User: A tyrosine on a loop, flanked by small and aliphatic side chains, marks this site on a YkgJ family cysteine cluster protein from Euryarchaeota. What does a 79-residue minibinder need to fit there?

The target sequence is MSRRESFKMAAFECTLCGKCCMHAGAELIEVEKRLTSRDYLCRQKIVGGTFRARVEERFLDIFSETSENDAHPSWCPFLRSHPEEEGKYVCTIHDSRPSVCRTYICCSMRIFAGDGREVGKVKGRRSLVTEDAALRRCWEESVAPLGTDNDVAWRSEVIAILGRAGYGVEAYE

The starting binder is QSDMDRLRDLTERMRNAKSEEEMMNARNQFYDVFELSKISIAELKALFQEESKKIKSPEVLEKVKLAFQKAAFEKLVNQ

Modelled complex:
Amino acid sequence: MSRRESFKMAAFECTLCGKCCMHAGAELIEVEKRLTSRDYLCRQKIVGGTFRARVEERFLDIFSETSENDAHPSWCPFLRSHPEEEGKYVCTIHDSRPSVCRTYICCSMRIFAGDGREVGKVKGRRSLVTEDAALRRCWEESVAPLGTDNDVAWRSEVIAILGRAGYGVEAYE
Amino acid sequence: QSDMDRLRDLTERMRNAKSEEEMMNARNQFYDVFELSKISIAELKALFQEESKKIKSPEVLEKVKLAFQKAAFEKLVNQ
Repeated sequence: MSRRESFKMAAFECTLCGKCCMHAGAELIEVEKRLTSRDYLCRQKIVGGTFRARVEERFLDIFSETSENDAHPSWCPFLRSHPEEEGKYVCTIHDSRPSVCRTYICCSMRIFAGDGREVGKVKGRRSLVTEDAALRRCWEESVAPLGTDNDVAWRSEVIAILGRAGYGVEAYE
Repeated sequence: QSDMDRLRDLTERMRNAKSEEEMMNARNQFYDVFELSKISIAELKALFQEESKKIKSPEVLEKVKLAFQKAAFEKLVNQ
């Protein structure tokens, strides 16, 4: 009972940073043709297959503004700057995203300082991304030396280590 | 052993996984090998085209498909 709050799998939520859709979008999704003013036939480029994308009504105005997207060939063609939140981005076809976009988790963990501020994340298999020097030191001293080959066990050890050092961890895989 | 041969071996492990833990371990190693390799996205696509022919189960095919797509996604985002 006492360990449930310190060791919880969490549901992943996109923070609308746009980074993955900016760097990878054009390599994952190709628009094959426009079917209507809002509907597009698209293809998943890595594994093949087609899907229908529908631009959501709430995003039609920003979708029609193409100049920023056109200037960035690597962006997903459906990505736009958020109409109200500076520095945020929206997927204009969010409800009709293909399976790769519906299931993508851009990091396996987010790491929070004692005050709740996000100070790092774990990307790829076991890579720390952080600008926080204290977290970097903790990782290098206590996590990086782990020889645990099994990723389930590794995740549990990392959560325990970071918890003892005073960090909160949200794990998504 | 070349990085491409390692990816082929890991794809076989995913194809033959008998538990979610076996799948997760093979999949995560696949991400790591591809991320650190010089293998291009085009070469990854070609590997998927060849390996998918060996997969009979639609459920297994979907899991391997998502793994290849996520591997590509991670490498592209981290460039």

Expert: That tyrosine is the target's Y104. The binder's fourth helix lies across it and the target's C20, A24, L28 and V100. The third and fourth helices meet the target loop carrying I46 and V47, while the second faces the target's charged R125, D151 and E173. All structures and outcomes here are computed predictions, plausible but untested by experiment.

User: Would F to Y at position 48 make the binder hold the target any differently?

Expert: No, predicted binding is essentially the same. Either ring on the third helix rests against the target's V47, and the added hydroxyl finds no partner. The start remains the running best.

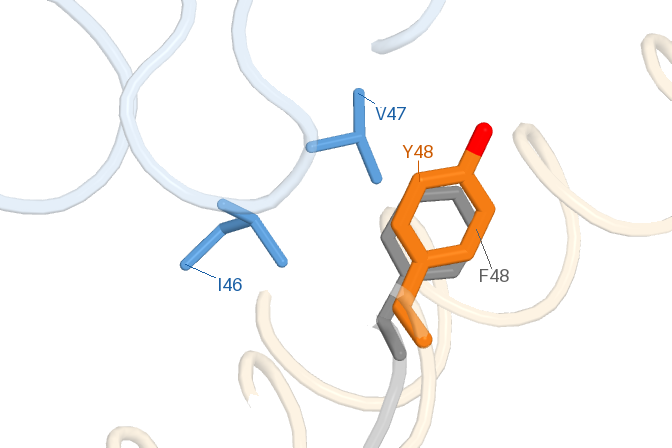
F to Y at position 48, with the old side chain gray, the new one orange and the target's I46 and V47 blue. The close-ups each come from a single predicted structure, whose polar contacts are dashed; the description keeps to bonds found in a majority of the models.

User: Is binding gained or reduced with E to Q at position 74?

Expert: Gained, in the prediction, and this design becomes the running best. On the fourth helix, E74 lies against the target's Y104 and hydrogen-bonds to it, whereas Q74 only grazes Y104 and G124. Meanwhile, the binder's K70 gains contact with the target's T103 and a hydrogen bond to its backbone. Removing the negative charge may free that lysine to settle differently.

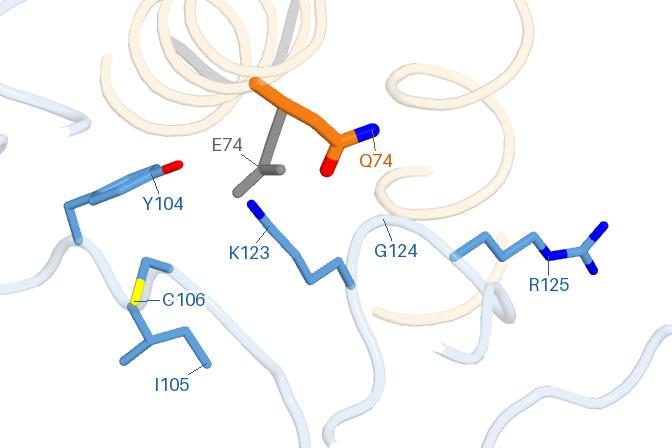
E to Q at position 74, near the target's Y104, K123, G124 and R125.

User: Does binding survive L to M at position 44 intact?

Expert: No, it is predicted to weaken, so leucine stays. L44 on the third helix brushes the target's I46, while methionine makes no lasting target contact. So light a touch hardly explains the loss on its own.

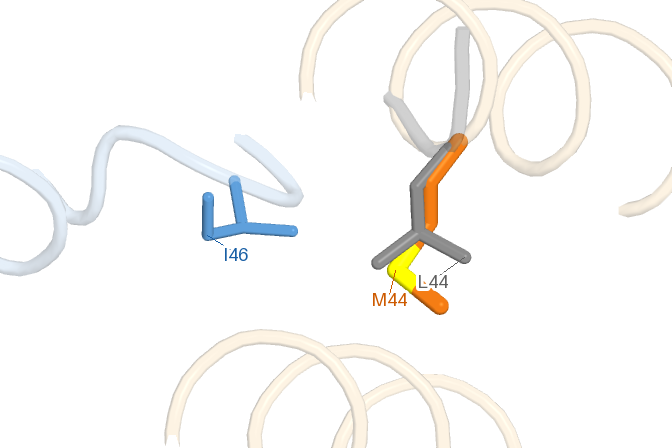
L to M at position 44, beside the target's I46.

User: Is F to W at position 68 bad news for binding?

Expert: Yes, modelled binding falls below the running best. F68 on the fourth helix skims the target's I46 and V47, and tryptophan keeps no stable contact with the target. The larger ring may fit poorly among the binder's own helices.

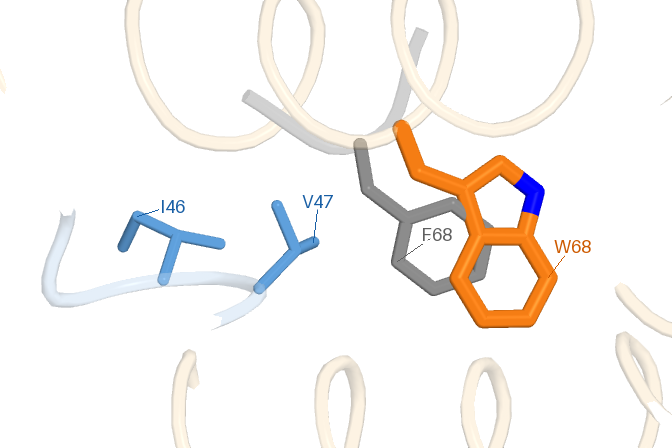
F to W at position 68, near the target's I46 and V47.

User: Does N to R at position 25 enhance binding?

Expert: No, computed binding is unaltered, and the mutation is left behind. N25 on the second helix touches the target's N150 and hydrogen-bonds to the backbone of D151, while arginine finds no steady partner. The binder's E21 also lets go of the target's N150 and V152, and its N28 loses a hydrogen bond to D151. This edge of the interface apparently contributes little.

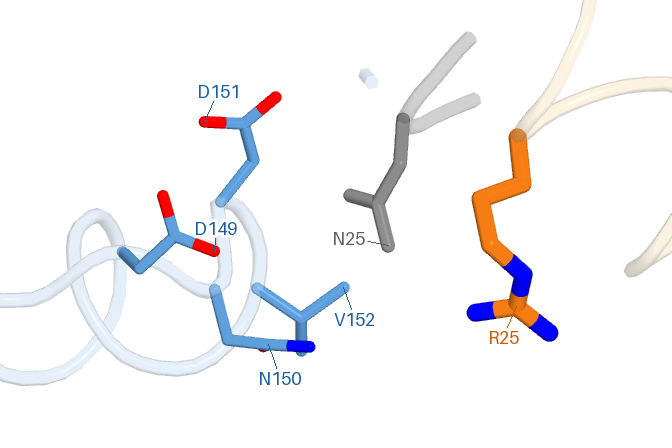
N to R at position 25, facing the target's N150, D151 and V152.

User: Give me a call on F to Y at position 73: keep, cut or indifferent?

Expert: Indifferent; predicted binding is flat, so phenylalanine stays. F73 on the fourth helix nestles among the target's C20, A24, L28 and Y104. Tyrosine keeps those neighbours and also reaches V100 and C101, suggesting room for a hydroxyl but no net reward for it.

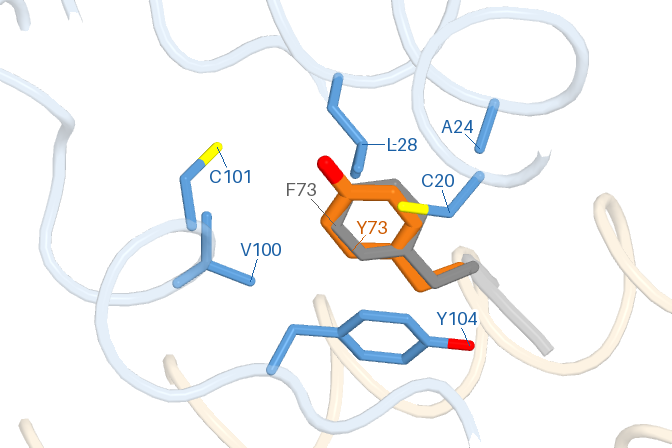
F to Y at position 73, among the target's C20, A24, L28, V100, C101 and Y104.

User: Would Q to A at position 69 bind any differently from the running best?

Expert: Yes, more weakly, by prediction. Q69 on the fourth helix spans the target's I46, V47 and V100, but alanine reaches only V100. Losing that link to the loop probably outweighs a new hydrogen bond from the binder's K45 to the backbone of the target's K45. Glutamine stays.

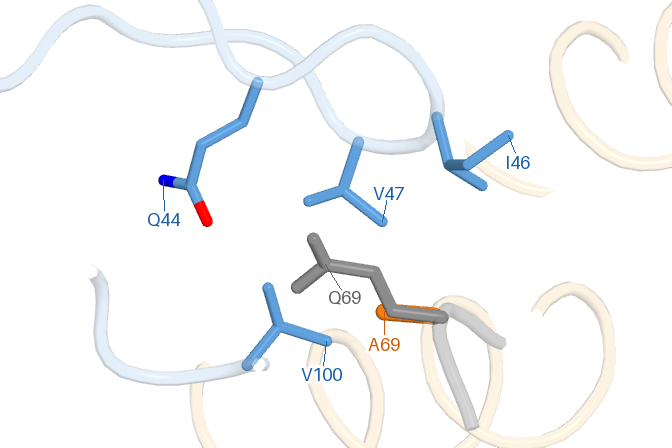
Q to A at position 69, with the target's Q44, I46, V47 and V100.

User: Does K to L at position 70 bring a gain or a loss?

Expert: A predicted gain, making this the running best. K70 on the fourth helix touches the target's T103 and Y104 and hydrogen-bonds to the T103 backbone. Leucine gives up that bond but keeps both neighbours and adds V100, while the binder's L66 also reaches T103. A nonpolar side chain likely suits this largely hydrophobic patch better than a charged one. The gain comes even though the binder's E21 and N25 lose hydrogen bonds at the edge.

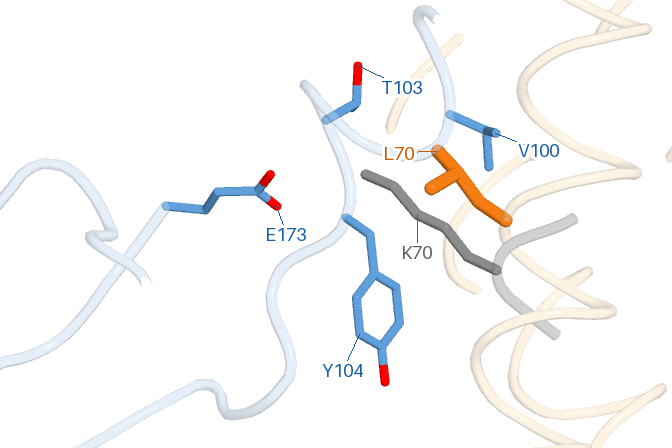
K to L at position 70, with the target's V100, T103, Y104 and E173.

User: Does binding come through L to K at position 44 intact?

Expert: No, it is expected to weaken, and the mutation is dropped. Where leucine only brushes the target's I46, lysine leans on it and forms a salt bridge with the target's E27. The binder's I41 also meets I46, and its E21 and N28 gain hydrogen bonds. These added contacts do not explain the result; with methionine also worse, leucine may help support the binder's own fold.

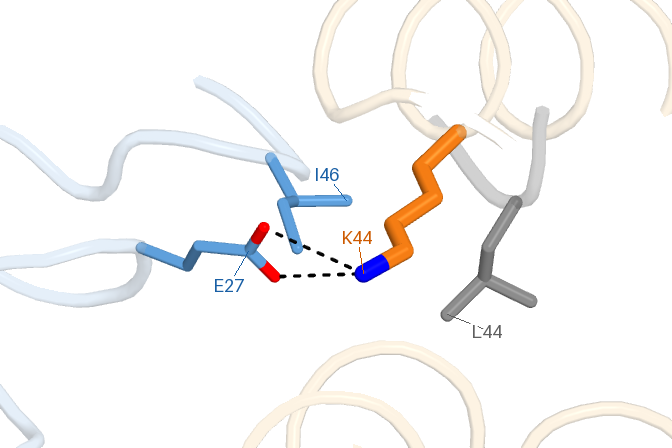
L to K at position 44, near the target's E27 and I46.

User: Does F to N at position 73 spell trouble for binding?

Expert: Yes, predicted binding is far weaker than for the running best. Asparagine still touches the target's C20, A24 and Y104, even hydrogen-bonding to Y104, but loses L28. The binder shifts: its L66 and L70 leave the target's V100, L66 also leaves S99, and its second helix picks up edge contacts. A small polar amide apparently cannot replace an aromatic ring in seating the fourth helix.

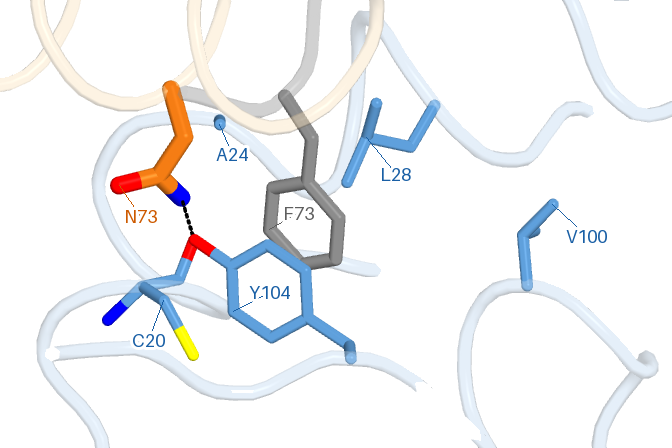
F to N at position 73, among the target's C20, A24, L28, V100 and Y104.

User: Does the design with K to F at position 45 bind more strongly?

Expert: No, modelled binding is reduced, so lysine stays. The binder's K45, on the third helix, lies along the target's I46, whereas phenylalanine meets V47 instead. Trading cover on I46 for an already covered V47 may be the cost, and edge contacts regained by the binder's E21 and N25 do not offset it.

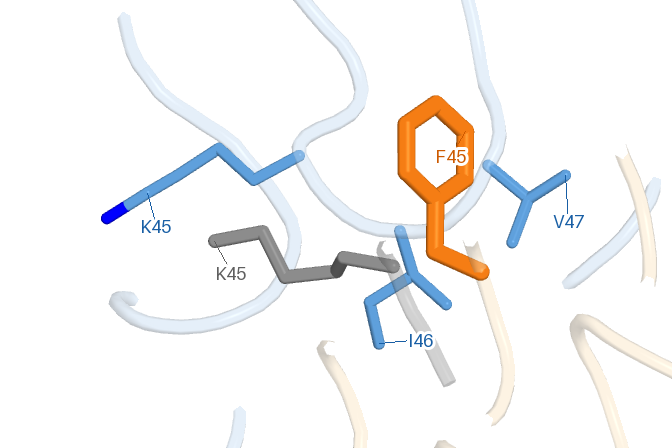
K to F at position 45 of the binder, beside the target's K45, I46 and V47.

User: Keep, cut or indifferent for E to F at position 35?

Expert: Indifferent; computed binding is level, and the running best stands. E35 on the second helix has no lasting target contact, while phenylalanine reaches the target's G124. A loop glycine presumably offers a ring too little surface to matter.

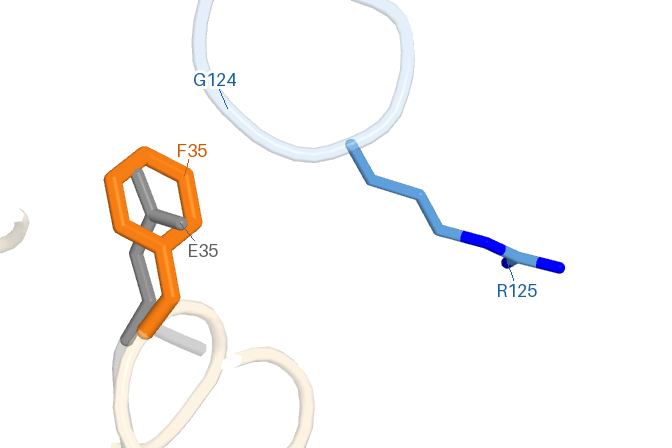
E to F at position 35, near the target's G124 and R125.

User: Would A to F at position 72 change how the binder holds the target?

Expert: Yes, it is predicted to bind far more weakly than the running best. A72 on the fourth helix sits against the target's I46, and phenylalanine meets E27 and L28 as well. The likeliest reading is crowding, with a ring wedged into space suited to a methyl group.

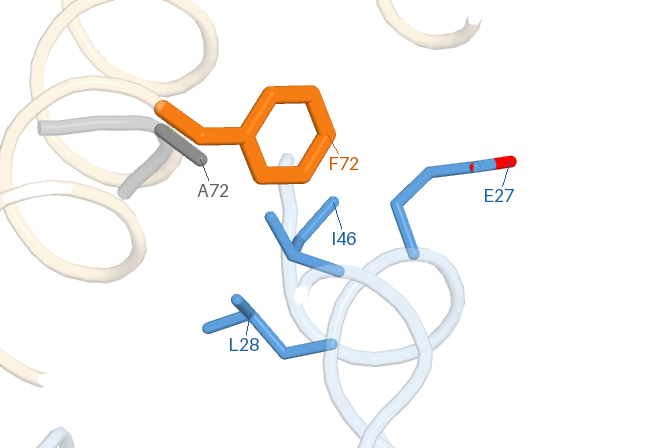
A to F at position 72, with the target's E27, L28 and I46.

User: Is binding gained or reduced with F to W at position 48?

Expert: Neither; the prediction is about unchanged, and phenylalanine stays. Tryptophan keeps the contact with the target's V47 and adds a hydrogen bond to its backbone, while the binder's L66 loses touch with the target's T103. These changes may cancel, or each may be minor.

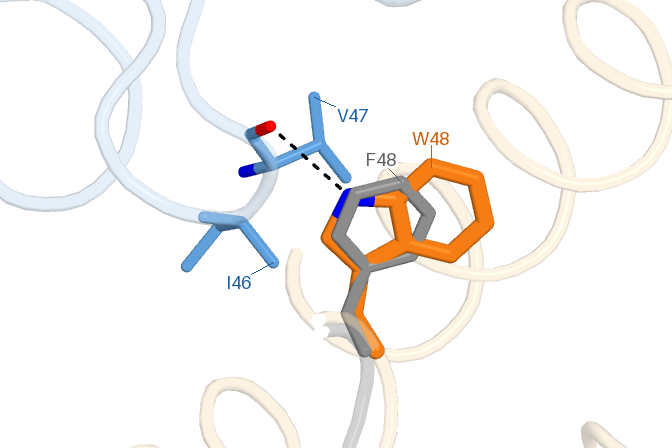
F to W at position 48, beside the target's I46 and V47.

User: Does binding survive Y to R at position 31 intact?

Expert: Yes, and it is predicted to improve, so this becomes the running best. Y31 on the second helix has no steady target partner, but arginine forms a salt bridge with the target's E173. The binder's L36 also meets the target's R125, and its Q69 meets the target's Q44. Pairing a long, positive side chain with the target's acidic final residue is plausibly the main benefit.

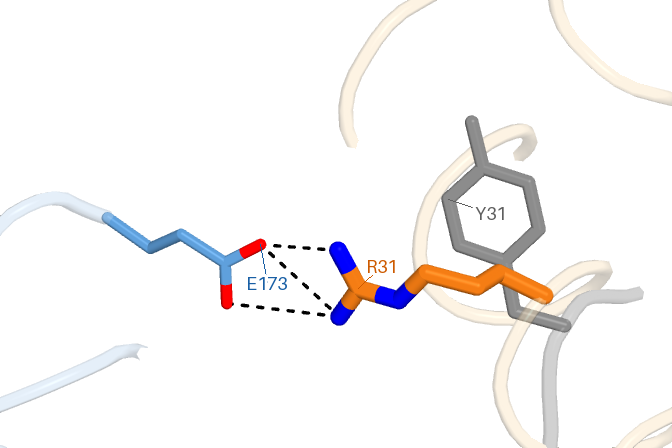
Y to R at position 31, facing the target's E173.

User: Is F to M at position 48 bad news for binding?

Expert: Neither good nor bad in the prediction, so the running best is unchanged. Methionine rests on the target's V47 just as phenylalanine does. With tyrosine and tryptophan also tolerated, a sizeable, mostly nonpolar side chain seems sufficient, with or without a ring.

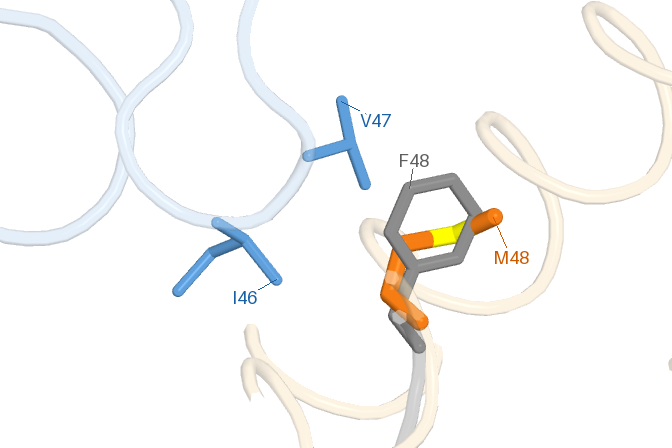
F to M at position 48, beside the target's I46 and V47.

User: Does Q to N at position 69 enhance binding?

Expert: No, expected binding is much the same, and glutamine stays. Q69 now touches the target's Q44, V47 and V100 and hydrogen-bonds to Q44. Asparagine keeps V100 and bonds to the V47 backbone instead. Elsewhere, the binder's I41 meets the target's I46, and its L76 backbone bonds to the target's H23. Unlike alanine, either amide links V100 to the V47 loop, which may be what matters.

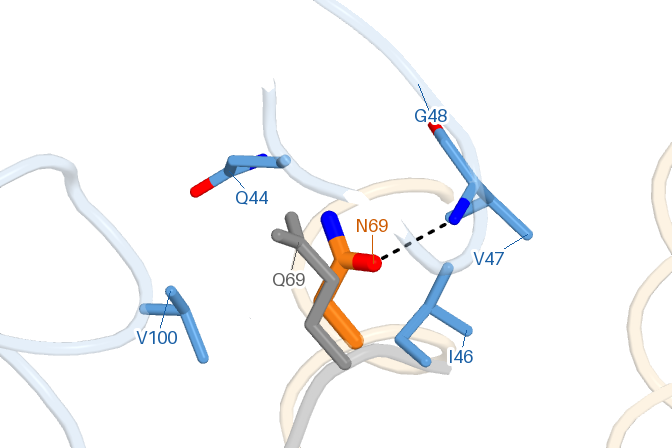
Q to N at position 69, with the target's Q44, I46, V47, G48 and V100.

User: Which design is best overall?

Expert: The one combining E to Q at position 74, K to L at position 70 and Y to R at position 31. It is predicted to bind far better than the start, with a confidently modelled interface.

Its sequence is QSDMDRLRDLTERMRNAKSEEEMMNARNQFRDVFELSKISIAELKALFQEESKKIKSPEVLEKVKLAFQLAAFQKLVNQ

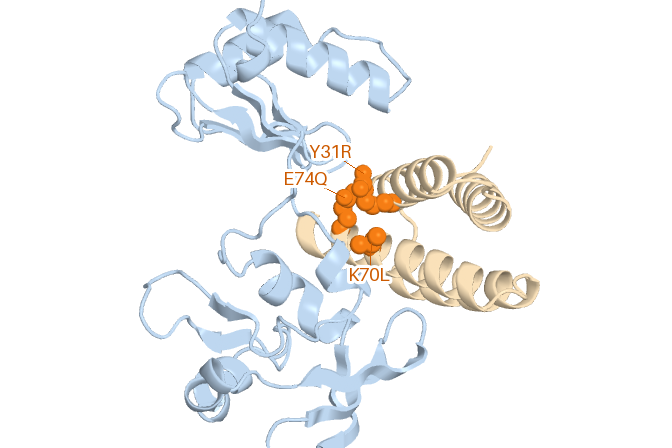
The whole final complex, with the target pale blue, the binder pale orange and the side chains that differ from the start as orange spheres.

User: What does this target want from a binder?

Expert: The predictions favor a hydrophobic face on the binder's fourth helix. Its centre is phenylalanine or tyrosine at 73, among the target's C20, A24, L28 and Y104. Beside it, they favor leucine at 70 over the target's V100, T103 and Y104, a small alanine at 72, an amide at 69 and neutral glutamine over glutamate at 74.

Around the target's I46 and V47, they favor keeping the binder's L44, K45 and F68, while position 48 accepts several large, mostly nonpolar side chains. On the second helix, they favor arginine at 31 to pair with the target's E173, and the mutations at 25 and 35 make little difference.

Above all, they argue against bulk at 72 or a small polar residue at 73, and they also disfavor trimming 69 to alanine. Extra contacts alone are no reason to keep a mutation, since several designs add them without any predicted gain.